The target was a DUF6514 family protein from uncultured Agathobaculum sp., possibly a single domain of it.

Target sequence: MAQYFYYPVPQKLILQEEETEYVSYGISVFQILEGSAREIHLVSDVSLDRDFVFTLAHRCTVKQLAPVHLLDVILDTLY

Starting nanobody, numbered sequentially along the chain: QVQLQESGGGLVQPGGSLRLSCAASGRTSGLAIASWFRQAPGKEREFVAVASLIDDNTFYADSVQGRFTVSRDDAKNTVYLQMNSLKPEDTAVYYCAITAREGPSSTYEYWGQGTQVTVSS

Here is the predicted structure of the unmutated complex.
Amino acid sequence: MAQYFYYPVPQKLILQEEETEYVSYGISVFQILEGSAREIHLVSDVSLDRDFVFTLAHRCTVKQLAPVHLLDVILDTLY
Amino acid sequence: QVQLQESGGGLVQPGGSLRLSCAASGRTSGLAIASWFRQAPGKEREFVAVASLIDDNTFYADSVQGRFTVSRDDAKNTVYLQMNSLKPEDTAVYYCAITAREGPSSTYEYWGQGTQVTVSS
């Protein structure tokens, strides 16, 4: 019925003391229902490692992870 | 702010193929995902496929898995839906939608006008 698409999100962040911009990656969750795809959740600043976040988002999509479990999966994968 | 133009629809026999195009113009920064939906007469619009515009991540409705493929040409700001092994049940108006990220927690969805696909013997 409901389908989910986990999308990696590049984010420009600033190190306050150094005023330096850097890129971090979050994961956005789109819910796909009849006739629309809407963002229902965003976890910001998951990792600086692009390949890690892109691979994780892809895996969540393929396995159709329920969005309530996203934070647990992120924490389990980081540790 | 983003205009979408679908093309490539038409009449085709069962088992045939068509490739739909969705060309984006206007402000094309922040484009996140491209989706295809379809609506048959007397039915609600249904999901067909979605693709990330920044990586290779895709997802398909079960009814089209293995037969349809989304691709893109970033130089032309165009997304494609390759439809193979078409069945009469695929007859519908096909819509392209693009979701753009407009702020840290803000997205907008833009829609094309639709293109008719008819699969009939």

Every structure and binding effect described here was a computational prediction, not a measurement.

The first mutant was p.Ile54Met/p.Phe59His, both in the nanobody's CDR2. Ile54 had packed against target Tyr7, Pro8, Pro10 and Phe54, and Phe59 against target Gln3, Phe5, Thr61 and Gln64. Predicted affinity was essentially unchanged, so the starting design remained the baseline. Met54 kept only Tyr7 and Pro10, while His59 preserved the ring's packing and hydrogen-bonded to Gln3, perhaps offsetting that loss.

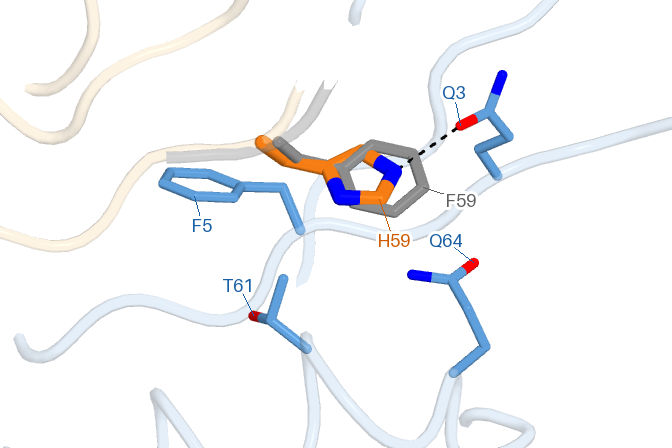
The p.Phe59His edit beside target Gln3, Phe5, Thr61 and Gln64, with the old side chain gray, the new one orange and target residues blue. Each close-up shows one of several predicted models, with close polar atoms joined by dashes; the text counts only contacts that most of the models share.

In p.Ala32Gly/p.Glu102Leu, CDR1 gave up a methyl group resting on target Tyr7, and CDR3 a charge with no steady partner. The modelled interaction got stronger, and both edits entered the baseline. Gly32 only grazed Tyr7 and Leu102 found no lasting contact, so neither explained the gain directly. Elsewhere, framework Phe47 gained a backbone hydrogen bond with target Glu34.

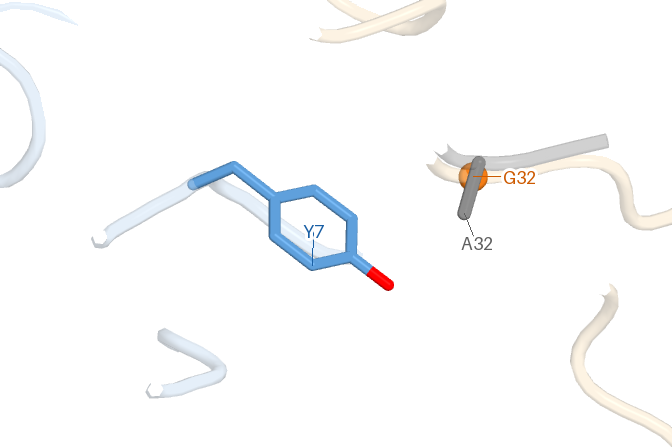
The p.Ala32Gly edit next to target Tyr7.

Next came p.Asp55Tyr/p.Glu109Asp. Asp55 in CDR2 had lain against target Pro8 and Phe54, while Glu109 in CDR3 brushed target Ala37. This mutant was predicted to bind far worse and was dropped. It had no reliable docked structure, so crowding by the tyrosine was only a guess.

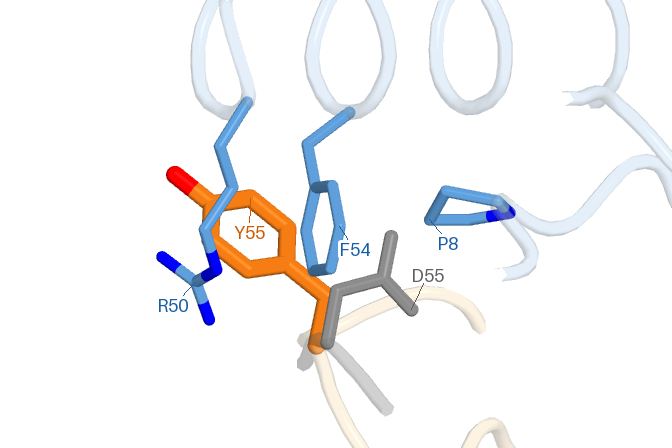
The p.Asp55Tyr edit with target Pro8, Arg50 and Phe54.

The mutant p.Ala51Met/p.Pro104Trp enlarged two marginal residues, Ala51 in CDR2 near target Phe5 and Pro104 in CDR3 near target Leu42. Predicted affinity increased, and both edits were carried forward. Met51 remained marginal, but Trp104 spread across target Val9, Gln11, Leu13, Ser24, Tyr25, Leu42, Ser44 and Asp45, hydrogen-bonding to the Val9 backbone and, through its own backbone, to Gln11. The indole, a broad surface with a hydrogen-bond donor, was the likelier contributor.

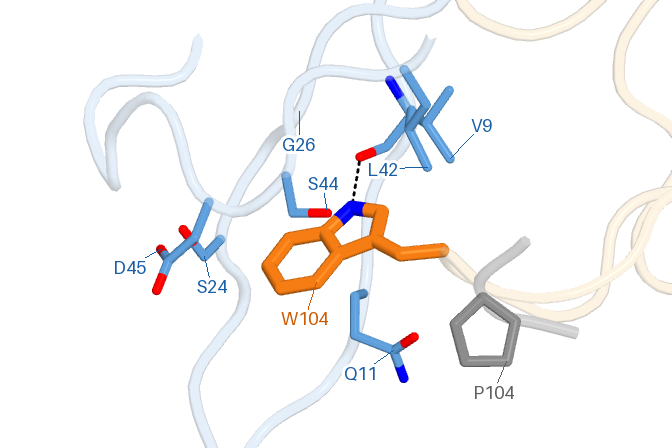
The p.Pro104Trp edit among target Val9, Gln11, Ser24, Leu42, Ser44 and Asp45.

With p.Ser52Lys/p.Phe59Thr, the changes returned to CDR2, where Ser52 sat against target Phe5 and Tyr7, and Phe59 now covered target Gln3, Phe5, Ile32 and Gln64. The predicted effect was strongly negative, and the baseline stood. No convincing pose emerged. A long, charged lysine may have fitted poorly between aromatic rings, and threonine offered little of phenylalanine's surface.

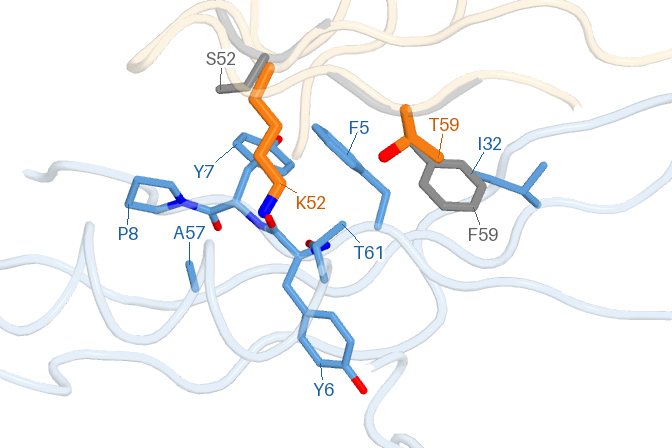
The p.Ser52Lys/p.Phe59Thr edits laid onto the baseline pose, near target Phe5, Tyr7, Ile32 and Thr61.

The same Phe59 ring was replaced in p.Phe59Pro/p.Thr107Lys, along with a CDR3 threonine that skimmed target Glu39. The modelled interaction became much weaker, and neither edit was kept. Lys107 formed a salt bridge with Glu39, but Pro59 held no steady contact, and nanobody residues 52, 54 and 55 each lost some packing. The ion pair apparently could not compensate for a loosened CDR2.

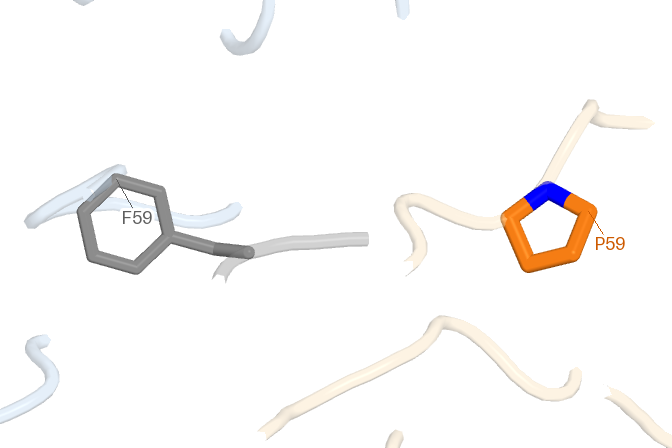
The p.Phe59Pro edit, with the old binder laid onto the new pose and no target residue near enough to draw.

In p.Ile33Ser/p.Arg101Gln, the CDR1 isoleucine had nestled among target Phe5, Tyr7 and Phe30, and the CDR3 arginine had packed on target Val9 and paired with Glu39. The combination was expected to hurt badly and was set aside. The complex could not be placed confidently. Losing either hydrophobic bulk or the salt bridge could have been responsible.

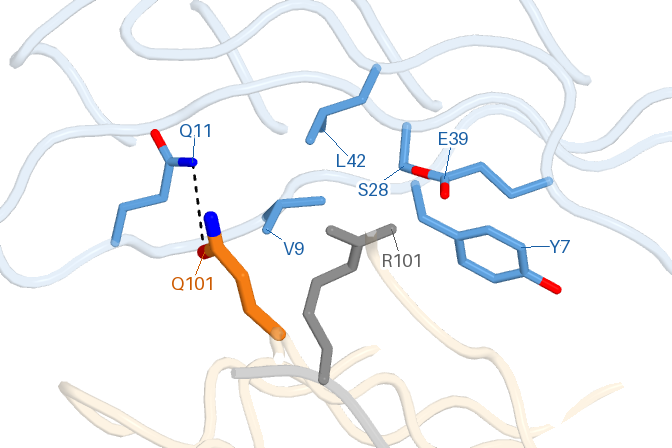
The p.Arg101Gln edit with target Tyr7, Val9, Glu39 and Leu42.

The mutant p.Asp55Glu/p.Trp104Val lengthened the acid beside target Pro8 and Phe54 and removed the indole lying between target Val9 and Leu42. Predicted affinity fell steeply, leaving the baseline in place. Glu55 kept its packing and added a salt bridge to target Arg50, whereas Val104 made no persistent contact. That pointed to the missing tryptophan as the probable cause.

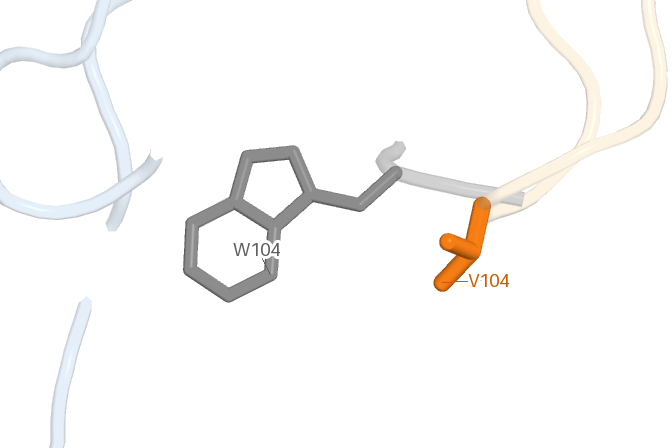
The p.Trp104Val edit, with the old binder laid onto the new pose and no target residue within drawing range.

Before p.Gly32Asp/p.Glu109Gln, the two nanobody residues had made only glancing contact, with target Tyr7 and Ala37 respectively. The mutant was predicted to bind better and became the baseline. Asp32 packed against Tyr7 and hydrogen-bonded to it, while Gln109 hydrogen-bonded to the Ala37 backbone. Either bond could have helped, and the gain came despite Trp104 losing its packing on target Val9, Gln11 and Tyr25.

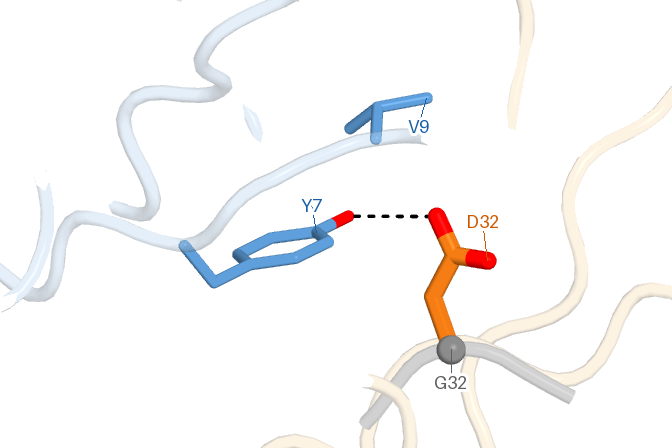
The p.Gly32Asp edit beside target Tyr7 and Val9.

Then p.Asp32Gly/p.Ser105Gln removed that aspartate from target Tyr7 and changed a CDR3 serine at the edge of target Glu39 and Leu42. The modelled interaction weakened, so the baseline was retained. Gly32 scarcely reached Tyr7, nanobody Arg101 also lost a hydrogen bond to it, and Gln105 had no stable partner. This supported a role for polar contacts at Tyr7, without isolating it.

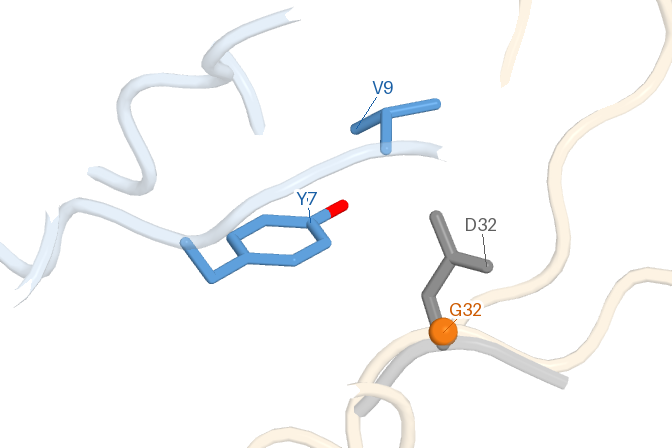
The p.Asp32Gly edit beside target Tyr7 and Val9.

In p.Asp32Tyr/p.Val50Tyr, tyrosines replaced both that partner of target Tyr7 and a CDR2 valine packed against target Phe5 and Phe30. The predicted effect was large and negative, and the mutant was discarded. With no dependable pose, I could only suspect that the added rings overfilled an already aromatic surface.

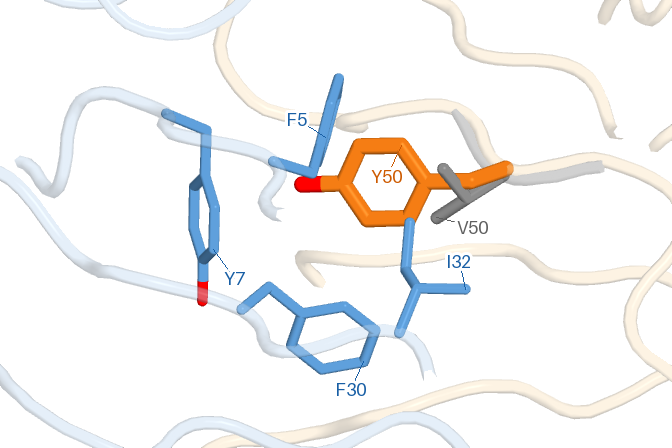
The p.Val50Tyr edit laid onto the baseline pose, with target Phe5, Tyr7, Phe30 and Ile32.

The mutant p.Asn57His/p.Thr107Lys altered a CDR2 asparagine that packed on target Phe5 and His58 and hydrogen-bonded to the latter, plus the threonine now resting on target Glu39. Predicted affinity decreased sharply, and the baseline held. The pose shifted, and His57 kept only the packing on His58. Lys107 bonded to Glu39 and target Tyr7, but nanobody Ser52, Ile54 and Arg101 lost contacts with Tyr7, suggesting that the new bonds cost the wider fit.

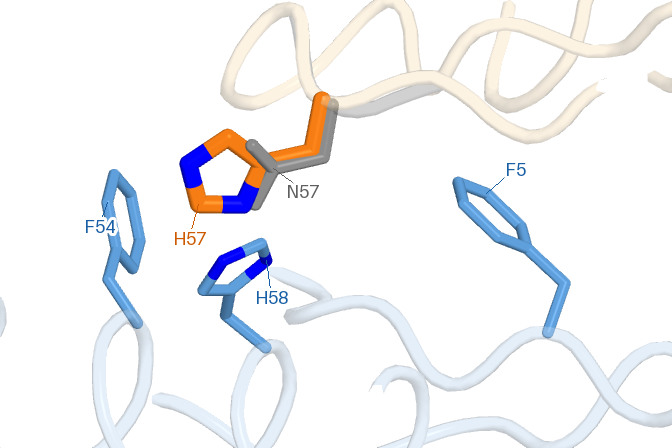
The p.Asn57His edit with target Phe5, Phe54 and His58.

Both edits in p.Val50Ile/p.Ser52Leu added aliphatic bulk over target Phe5, where Val50 also reached target Phe30 and Ser52 target Tyr7. They were expected to hurt considerably and were not adopted. Ile50 kept only Phe5, Leu52 only Tyr7, and nanobody Ile33 lost Phe5. Larger side chains gave less coverage, as if the space were already full.

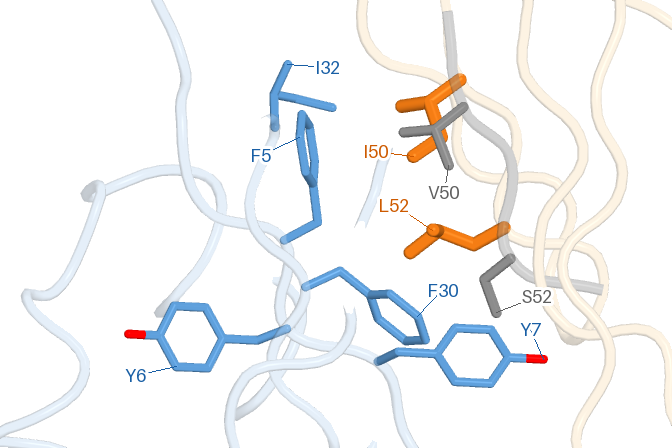
The p.Val50Ile/p.Ser52Leu edits against target Phe5, Tyr7, Phe30 and Ile32.

In p.Ser35Asn/p.Asn57Leu, the CDR1 serine had lightly touched target Phe30, and Asn57 had supplied the hydrogen bond to target His58. The modelled interaction was far weaker, and the baseline stayed. No trustworthy pose was found. Leucine's side chain could not have made that bond, though the larger residue at 35 may also have mattered.

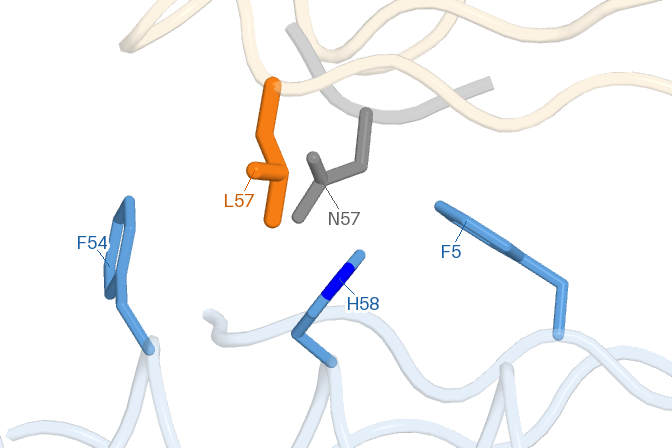
The p.Asn57Leu edit with target Phe5, Phe54 and His58.

The mutant p.Asp32Leu/p.Gln109Glu changed the residues hydrogen-bonded to target Tyr7 and the Ala37 backbone. It was predicted to bind much worse and went no further. Leu32 packed on target Tyr7 and Val9, Glu109 lost steady contact, and nanobody Ile33 and Ile54 slipped off target Phe5 and Tyr7 respectively. Extra hydrophobic contact seemed a poor substitute for the two bonds.

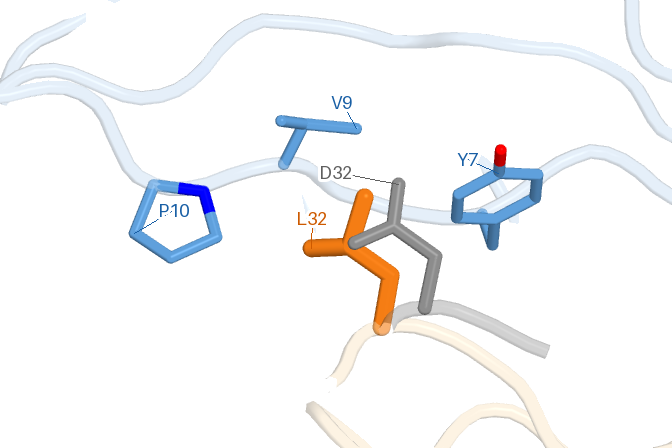
The p.Asp32Leu edit near target Tyr7, Val9 and Pro10.

With p.Ser35Gln/p.Phe59Gln, glutamines replaced the serine bordering target Phe30 and the ring covering target Gln3, Phe5, Ile32 and Gln64. Predicted affinity dropped greatly, and both edits were rejected. Each glutamine made only faint contacts, and nanobody Val50 and Asn57 lost packing on target Phe30 and His58 respectively. A flexible amide probably could not stand in for a flat ring at 59.

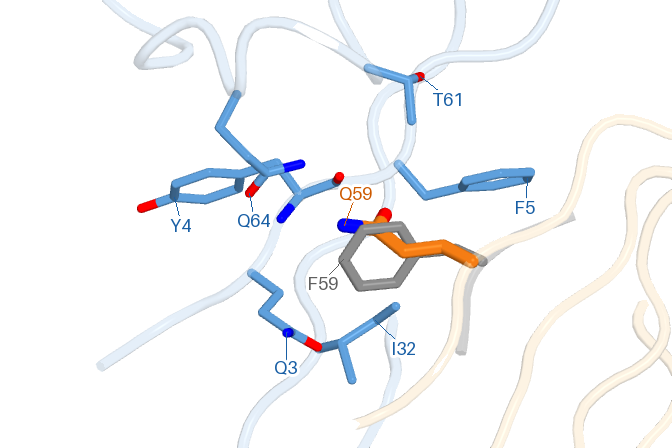
The p.Phe59Gln edit with target Gln3, Tyr4, Phe5, Ile32, Thr61 and Gln64.

In p.Ile33His/p.Ile54Val, Ile33 had filled the patch of target Phe5, Tyr7 and Phe30, and Ile54 had spanned target Tyr7, Pro8 and Pro10. The predicted effect was heavily negative, and the baseline was unchanged. The pose was too uncertain to interpret, but a polar ring at 33 or a shorter side chain at 54 could have spoiled the hydrophobic fit.

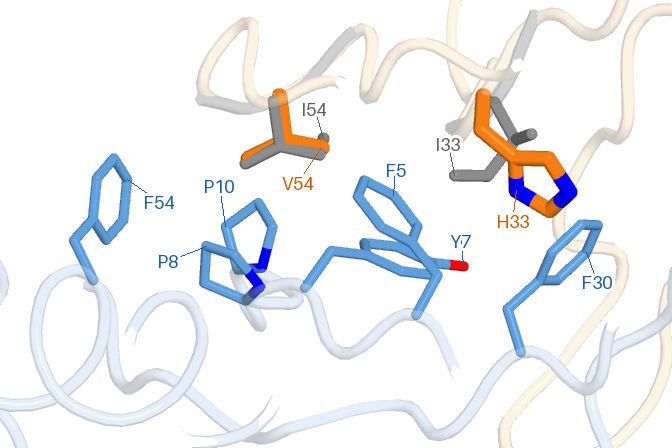
The p.Ile33His/p.Ile54Val edits laid onto the baseline pose, with target Phe5, Tyr7, Pro8, Pro10 and Phe30.

The best design was therefore p.Ala32Asp/p.Ala51Met/p.Glu102Leu/p.Pro104Trp/p.Glu109Gln, which had a confidently modelled interface and was predicted to bind far better than the start.

Final sequence: QVQLQESGGGLVQPGGSLRLSCAASGRTSGLDIASWFRQAPGKEREFVAVMSLIDDNTFYADSVQGRFTVSRDDAKNTVYLQMNSLKPEDTAVYYCAITARLGWSSTYQYWGQGTQVTVSS

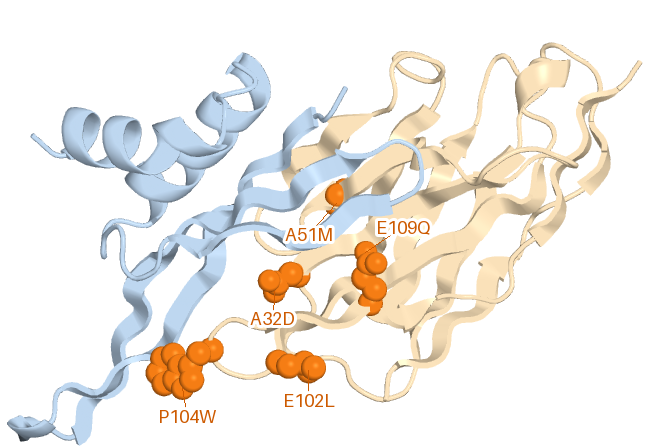
The final complex, with the target pale blue, the binder pale orange and side chains that differ from the start as orange spheres.

Because edits always came in pairs, the preferences at individual positions remained inferences. The predictions favored a close fit over the target's strand residues Phe5, Tyr7 and Phe30, with nanobody Ile33, a compact Val50 and a small Ser52. They favored an aliphatic side chain at 54 and an aromatic ring at 59, where histidine was tolerated. Tryptophan was favored at 104, although it was no longer among the final model's steady contacts.

Around that core, the models favored specific polar pairings: Asp32 with target Tyr7, Asn57 with target His58, Arg101 with target Tyr7 and Glu39, and Gln109 with the target's Ala37 backbone. Framework Phe37, Arg45 and Phe47 held the target's stretch from Ile32 to Ala37. The predictions disfavored mutants with extra bulk at 35, 50 or 52, a large hydrophobe at 32, a polar residue at 33 or no ring at 59, and new salt bridges from 55 or 107 never made up for lost packing.